# A minibinder interface on an archaeal sulfur carrier protein

The surface covered by this binder is built from β-strands, the loops beside them and parts of neighboring helices. It mixes hydrophobic side chains with exposed backbone and a few charged groups. It belongs to the target, the sulfur carrier subunit of an archaeal molybdopterin synthase.

Target sequence: MAEVFAWKIHLRFFGPAQDQAGVKETVMAVVEGTTVGDVIERLQLDNWMGDRLKTAIDGRIVNKDELLYDGAELAFLPPVSGG

Starting binder, a helical protein of 78 residues: SKEKEKKAKEIKNRLKKEFVIYFKETKRKGELKAPIFIVDLFLSEVFDKEKEPFFKYFNKEVFKKLTKLLDEIAEKLN

Folding the sequences together gives this model.
Amino acid sequence: MAEVFAWKIHLRFFGPAQDQAGVKETVMAVVEGTTVGDVIERLQLDNWMGDRLKTAIDGRIVNKDELLYDGAELAFLPPVSGG
Amino acid sequence: SKEKEKKAKEIKNRLKKEFVIYFKETKRKGELKAPIFIVDLFLSEVFDKEKEPFFKYFNKEVFKKLTKLLDEIAEKLN
Repeated sequence: MAEVFAWKIHLRFFGPAQDQAGVKETVMAVVEGTTVGDVIERLQLDNWMGDRLKTAIDGRIVNKDELLYDGAELAFLPPVSGG
Repeated sequence: SKEKEKKAKEIKNRLKKEFVIYFKETKRKGELKAPIFIVDLFLSEVFDKEKEPFFKYFNKEVFKKLTKLLDEIAEKLN
């Protein structure tokens, strides 16, 4: 049955991403086909870090094309060695 | 289908009205801290309360349009 694919994900912000987001963590409702890049764009974080922004889903480093799923923990990590 | 499109439009109009109330109350309570999340927090609460009802009638494209519309409302009300 493929009527509706929608889920709630958990966002966590670390280091400078926490300061940029203004919170340590939050939740977001998303629909089928939502990628990490879509969330970055939604949160306007693409303007801040561009390609330097690192993301992980459930502890696994992922790129912007990765699809989200129900209950995913999407973490926004500090940039590499940018100090 | 045309029935799904009609339902999506009805739900969108309802959510617009509910969001206006939600935004004004959040602002009045001094809880409007991170404006980029107010729409997402609202929709997450709707998700929790209603589970799949509005998501059943939305795809990613329609959902993006809804969130942009609510962003515009928040900007005008701020």

All structures and effects on binding described here come from computation, not from measurement. Every change is made in the binder, and each variant is compared with the baseline, the best design up to that point.

## Helices 2 and 3 against the target's strands and charged residues

Variant 1, p.Asp40Trp/p.Ser44Phe, ranks far worse than the starting design. In binder helix 2, Asp40 rests against target Met28 and forms a salt bridge with target Arg42, while Ser44 just reaches target Lys8, Val27 and Ala29. With both aromatic rings present, no reliable complex is predicted. Lost charge pairing and crowding are both plausible causes.

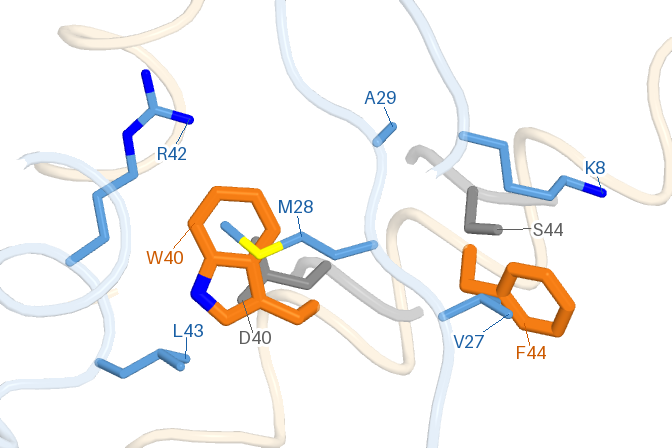
The p.Asp40Trp/p.Ser44Phe changes, with old side chains in gray, new ones in orange and target residues, including Lys8, Met28 and Arg42, in blue. The close-ups each come from a single predicted structure, whose polar contacts are dashed; only those that persist from model to model count as bonds in the text.

With p.Lys60Gln/p.Asp71Gly, variant 2, the modelled interaction gets much weaker. Binder Lys60, in helix 3, lies against target Val31, hydrogen bonds to the backbone of target Gly33 and pairs with target Asp38. Further along that helix, Asp71 pairs with target Arg42. The variant removes both charges and has no dependable placement; glycine may also loosen the helix.

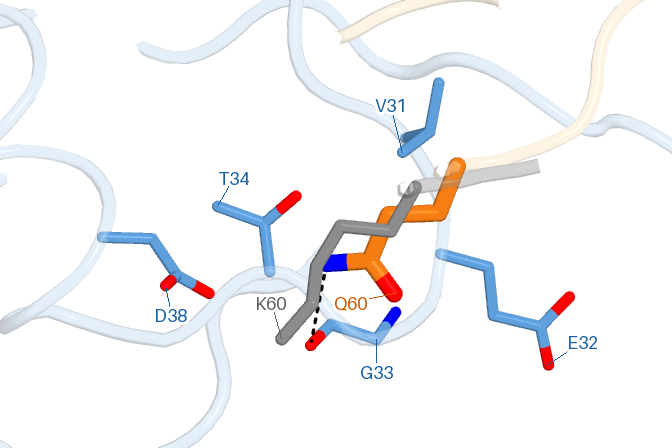
The p.Lys60Gln change beside target Val31, Gly33 and Asp38.

Variant 3, p.Ser44Glu, is computed to be strongly unfavorable. Serine only grazes the target's strands, and with glutamate the binding geometry becomes uncertain. Although target Lys8 offers an opposite charge, a long acidic side chain probably fits poorly beside the nonpolar target residues Val27 and Ala29.

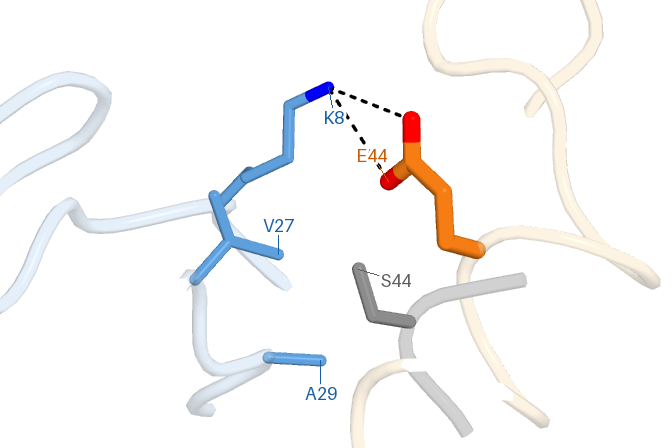
The p.Ser44Glu change with target Lys8, Val27 and Ala29.

Variant 4 carries p.Val39Trp/p.Phe63His and is expected to be a much weaker binder. Binder Val39, in helix 2, brushes target Arg42, and binder Phe63, in helix 3, sits on target Val31. The new side chains cannot be placed with confidence. Tryptophan may crowd the arginine, or the more polar histidine may cover the valine less well.

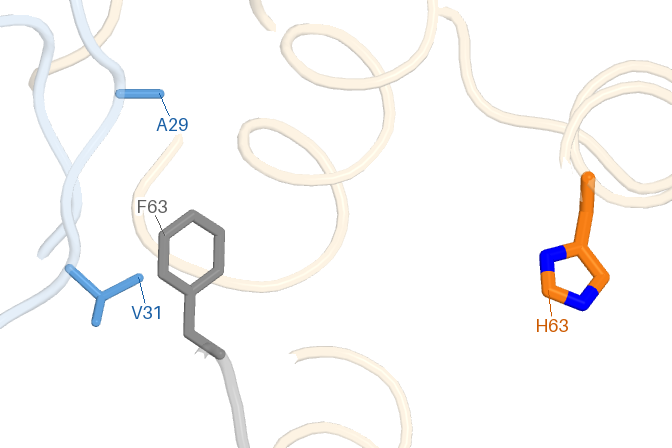
The p.Phe63His change, overlaid on the baseline pose, near target Ala29 and Val31.

The pair p.Asn59Lys/p.Phe63Val, variant 5, ranks far worse. Asn59, in the binder loop before helix 3, lightly touches target Val31, the same residue that binder Phe63 covers. No trustworthy complex emerges. Valine keeps position 63 hydrophobic but has less reach and suits a helix less well, though the added lysine could equally be responsible.

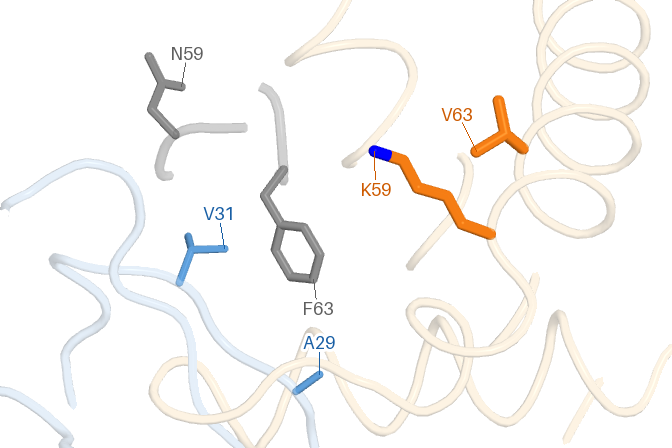
The p.Asn59Lys/p.Phe63Val changes, superimposed on the baseline pose, with target Ala29 and Val31.

In variant 6, p.Asp40Ile makes the modelled interaction much weaker. Isoleucine could in principle lie against target Met28, but it cannot pair with target Arg42, and the binder no longer finds a clear position. This single change suggests that position 40 needs more than hydrophobic contact.

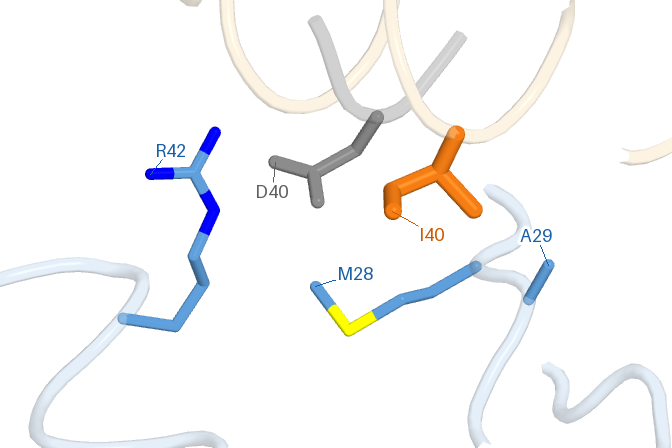
The p.Asp40Ile change, laid onto the baseline pose, with target Met28, Ala29 and Arg42.

Variant 7, p.Asp40Gln/p.Asn59Leu, is computed to be highly unfavorable. Glutamine leaves a polar but uncharged group in place of the partner of target Arg42, and leucine replaces a polar loop residue near target Val31. The prediction is too uncertain to show new contacts, and the two effects cannot be separated.

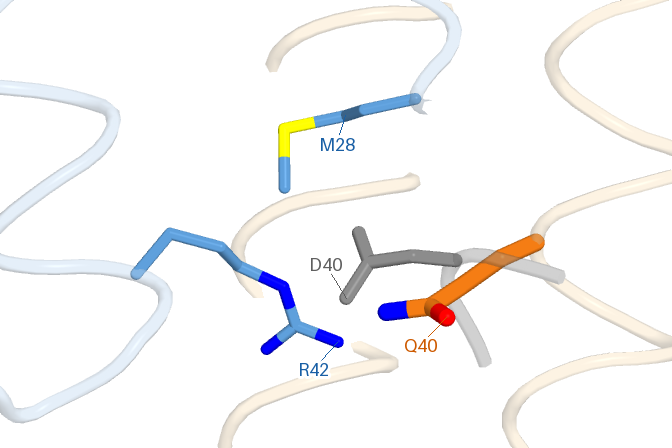
The p.Asp40Gln change, overlaid on the baseline pose, beside target Met28 and Arg42.

Combining p.Asp40Tyr/p.Lys60Glu in variant 8 gives a design that ranks far worse. Tyrosine gives up the charge that pairs with target Arg42, while glutamate reverses the one that pairs with target Asp38. Lost attraction and new repulsion may explain why no convincing complex is found.

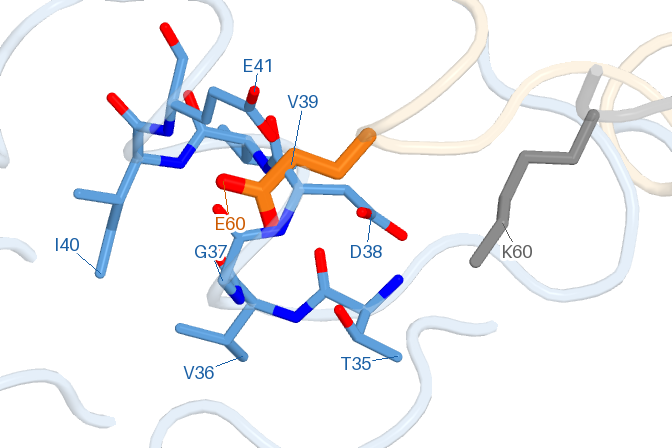
The p.Lys60Glu change, set on the baseline pose, with the target segment from Thr35 to Glu41, including Asp38.

Variant 9, p.Lys60Ser, is expected to be a far weaker binder. It has no well-defined position on the target. Serine is neutral and probably too short to replace lysine's contacts with target Val31, Gly33 and Asp38. Since the variants with glutamine and glutamate here also lose, both reach and positive charge may matter.

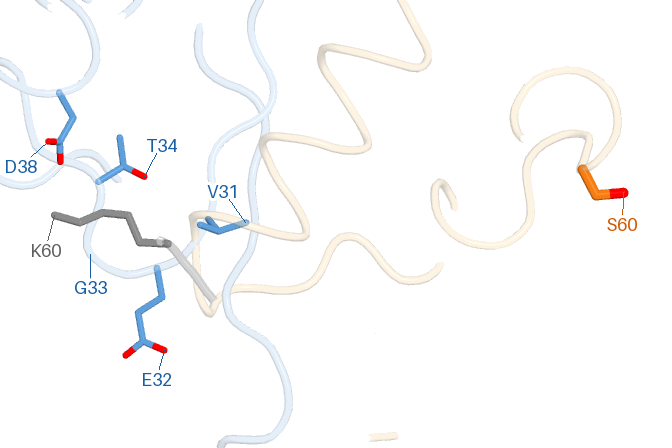
The p.Lys60Ser change, superimposed on the baseline pose, near target Val31, Gly33 and Asp38.

## Around target Arg42

Variant 10, p.Asp40Gln/p.Asp71Glu, ranks worse than the baseline. Binder Gln40 still lies against target Met28 but offers target Arg42 a hydrogen bond in place of a salt bridge. Binder Glu71 keeps its charge yet makes no lasting contact, so both salt bridges to the arginine are gone, a likely reason for the decline. Elsewhere, binder Ser44 settles against target Val27, and binder Lys64 loses its salt bridge to target Asp38. The loss is milder than in variant 7, so Gln40 alone is unlikely to explain that result.

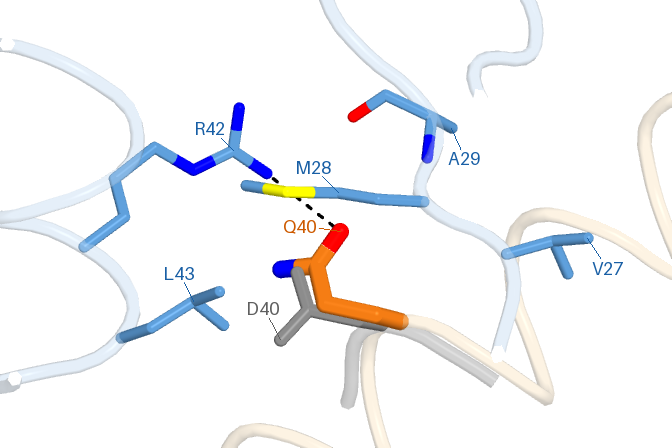
The p.Asp40Gln change among target Met28, Ala29, Arg42 and Leu43.

For variant 11, p.Val39Gln/p.Asp71Tyr, the modelled interaction gets much weaker. Both original residues meet target Arg42, the valine marginally and the aspartate through a salt bridge. Their replacements yield no reliable arrangement. This fits a preference for acidic partners around the arginine, although position 39 may contribute.

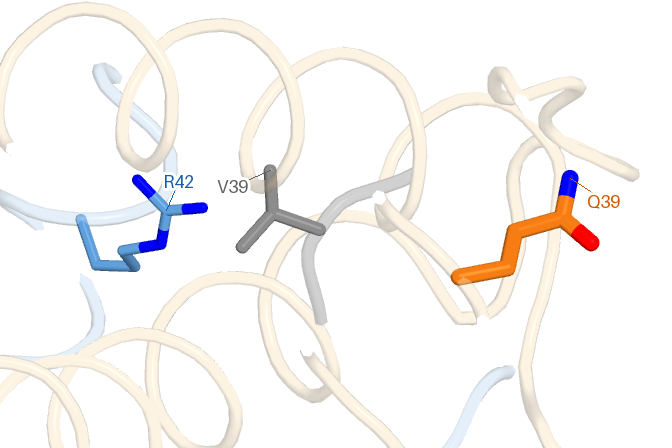
The p.Val39Gln change, laid onto the baseline pose, next to target Arg42.

## The hydrophobic side chains of helix 2

Variant 12, p.Phe37Trp/p.Phe47Met, is computed to be strongly unfavorable. Binder Phe37 occupies a patch formed by target Phe13, Ala21, Val23, Thr26 and Leu43, and binder Phe47 covers target Ala6, Trp7 and Ala29. The variant cannot be positioned confidently, perhaps because tryptophan is too large or methionine too flexible. The starting design remains the baseline.

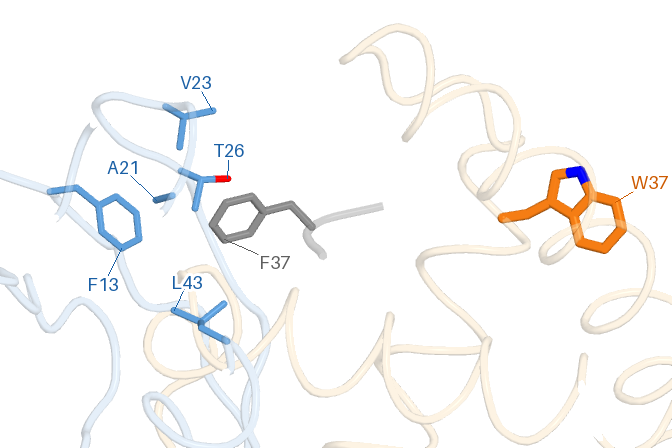
The p.Phe37Trp change, overlaid on the baseline pose, with target Phe13, Ala21, Val23, Thr26 and Leu43.

Variant 13, p.Phe37Leu/p.Phe47Leu, ranks far better and becomes the baseline. Binder Leu37 keeps only target Val23 from the old patch, while binder Leu47 retains target Ala6 and Trp7 and exchanges target Ala29 for Lys8. These contacts do not by themselves explain the gain. Smaller hydrophobic side chains may let the whole helix seat more comfortably, but neither leucine can be credited alone.

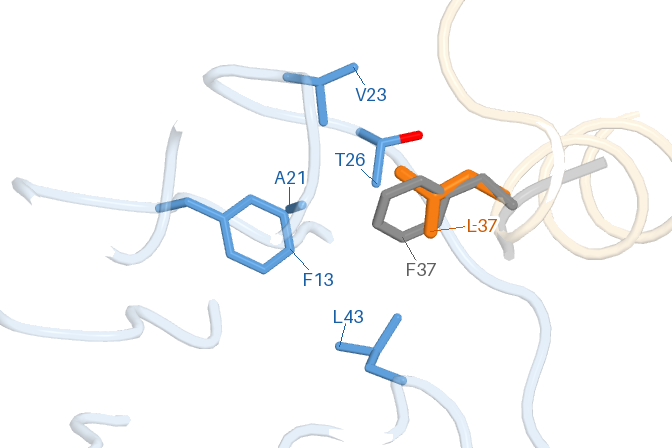
The p.Phe37Leu change with target Phe13, Ala21, Val23, Thr26 and Leu43.

With p.Phe54Leu, variant 14 is expected to be a stronger binder, and the change is carried forward. Neither side chain at this helix 2 position touches the target consistently, and binder Ile36 loses its contact with target Leu43. The interface offers no explanation; packing within the binder is one possibility.

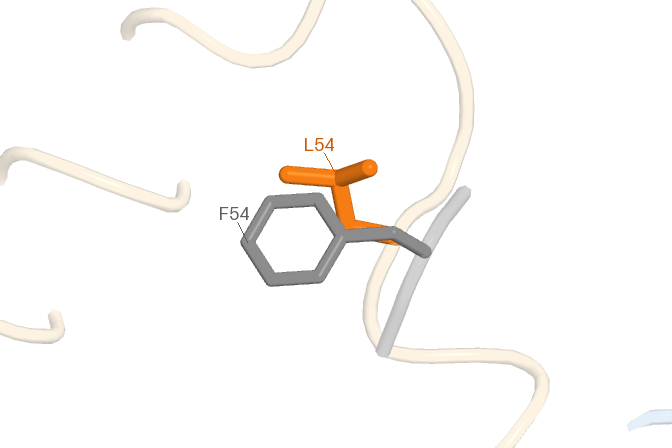
The p.Phe54Leu change, with no target residue near enough to be drawn.

## The center of the interface and its margins

Variant 15, p.Lys4Leu/p.Thr67Glu, ranks far worse than the baseline. Binder Lys4, in helix 1, has no persistent target contact, and binder Thr67, in helix 3, skims target Arg42. No dependable complex is predicted, leaving the cause unclear. Glutamate might disturb the acidic groups already around the arginine, or leucine might affect the binder's fold.

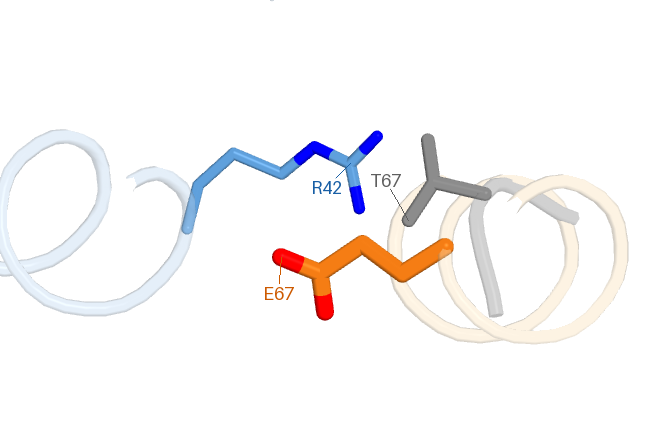
The p.Thr67Glu change, set on the baseline pose, beside target Arg42.

In variant 16, p.Ser44Ala, the modelled interaction gets weaker, so the baseline keeps serine. Binder Ser44 rests on target Val27, whereas alanine touches both that valine and target Lys8. The added contact does not account for the decline, a reminder that touching more residues need not improve a design.

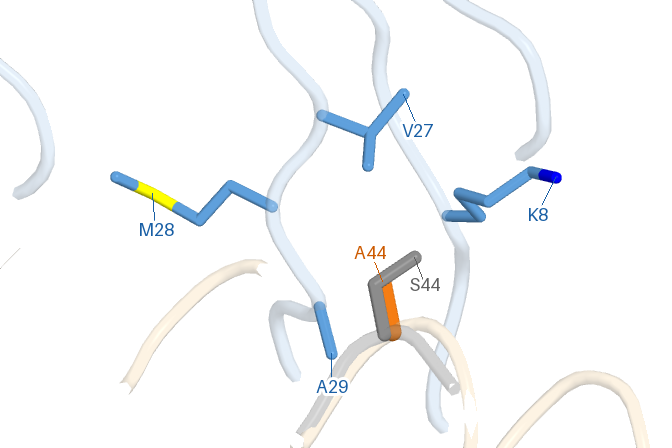
The p.Ser44Ala change facing target Lys8, Val27, Met28 and Ala29.

The combination p.Asp40Ser/p.Phe63Asp, variant 17, is computed to be very unfavorable. Binder Ser40 scarcely reaches target Met28 and Arg42, both of which aspartate engages. Binder position 63 gives up target Ala29 and Val31 to pair with the arginine, while binder Asp71 loses its own salt bridge there. Binder Leu37 and Leu47 gain contacts with target Ala21 and Ala29, respectively. Apparently, neither these nor the relocated acid make up for the original charge pairs and aromatic packing.

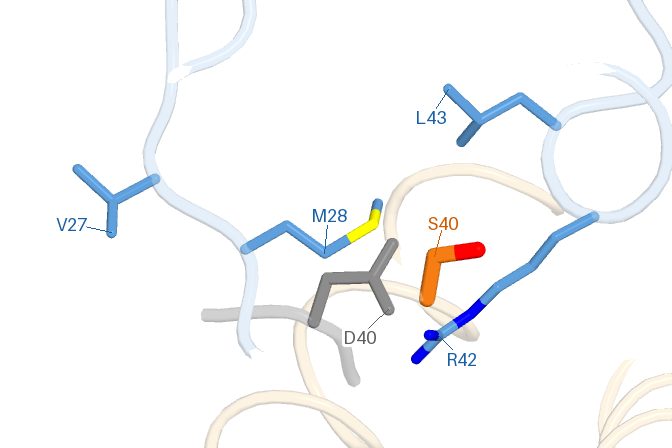
The p.Asp40Ser change with target Val27, Met28, Arg42 and Leu43.

Variant 18, p.Leu37Trp/p.Asn59Met, is expected to be a much weaker binder. In the baseline, binder Leu37 touches target Val23 and binder Asn59 has no stable target contact. The variant's placement is uncertain. As in variant 12, tryptophan may be too bulky for position 37, though in both cases another change accompanies it.

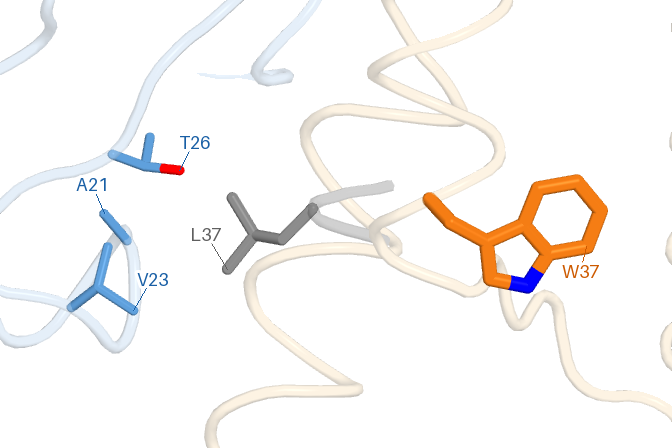
The p.Leu37Trp change, superimposed on the baseline pose, near target Ala21, Val23 and Thr26.

Variant 19, p.Leu41Lys/p.Ser44Ala, ranks better, and both changes enter the baseline. Binder Lys41, in helix 2, only grazes target Thr26 and Val27, just as leucine does. Binder Ala44 extends serine's contact with target Val27 to target Lys8, Met28 and Ala29, and binder Leu37 gains target Ala21. Because alanine alone is unfavorable on the same baseline, adding Lys41 is what turns the result. Lysine may suit a partly exposed site and let the helix settle closer, but it is untested without Ala44.

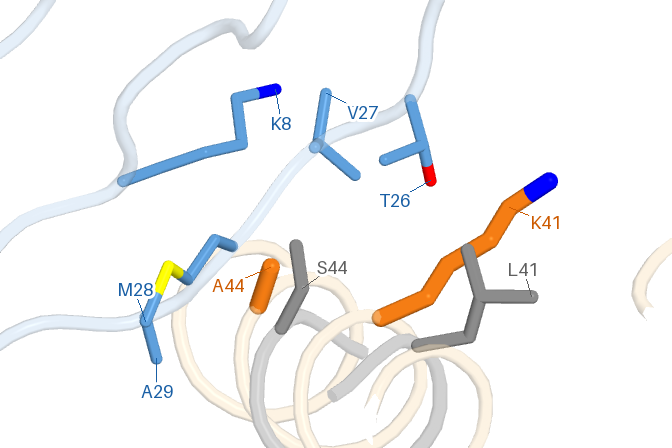
The p.Leu41Lys/p.Ser44Ala changes with target Lys8 and the target strand from Thr26 to Ala29.

## The interface as a whole

Variant 19 is the best design overall and ranks far better than the start. It carries p.Phe37Leu/p.Leu41Lys/p.Ser44Ala/p.Phe47Leu/p.Phe54Leu, and its interface is predicted with confidence.

Final binder sequence: SKEKEKKAKEIKNRLKKEFVIYFKETKRKGELKAPILIVDKFLAEVLDKEKEPLFKYFNKEVFKKLTKLLDEIAEKLN

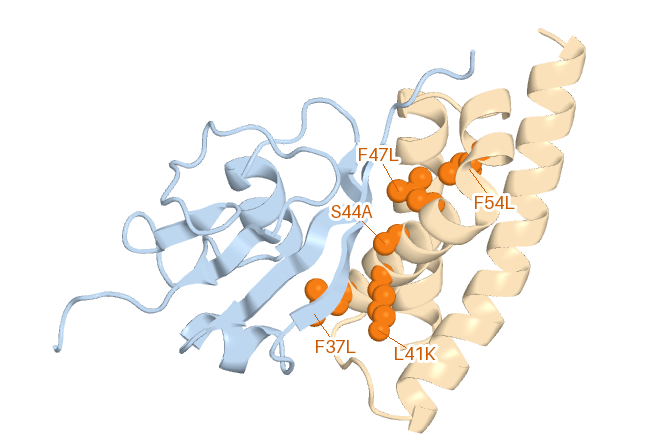
The final complex, with the target in pale blue, the binder in pale orange and side chains that differ from the start as orange spheres.

The predictions favor aspartates at binder positions 40 and 71, both paired with target Arg42. The evidence is most direct for Asp40, which also lies against target Met28 and shares a backbone hydrogen bond with target Ala29. They favor lysine at binder position 60, although in the final complex it meets target Val31 and the backbone of target Glu32, without its earlier salt bridge. Binder Asp48 pairs with target Lys8 but is never varied.

Around these polar contacts, the predictions favor modest side chains along binder helix 2: leucines at 37 and 47 together, alanine at 44 when accompanied by lysine at 41, and leucine at 54, outside the contact surface. Binder Phe55, Phe58 and Phe63 gather around target Phe5, with Phe63 also covering target Ala29 and Val31. Every variant that replaces Phe63 loses, though each carries a second change.

The predictions argue against removing the charge at binder position 40 or 60 and against glutamate at 44. With less certainty, since the changes come in pairs, they also disfavor replacing binder Asp71, putting an aromatic ring at 44 and putting tryptophan at 37.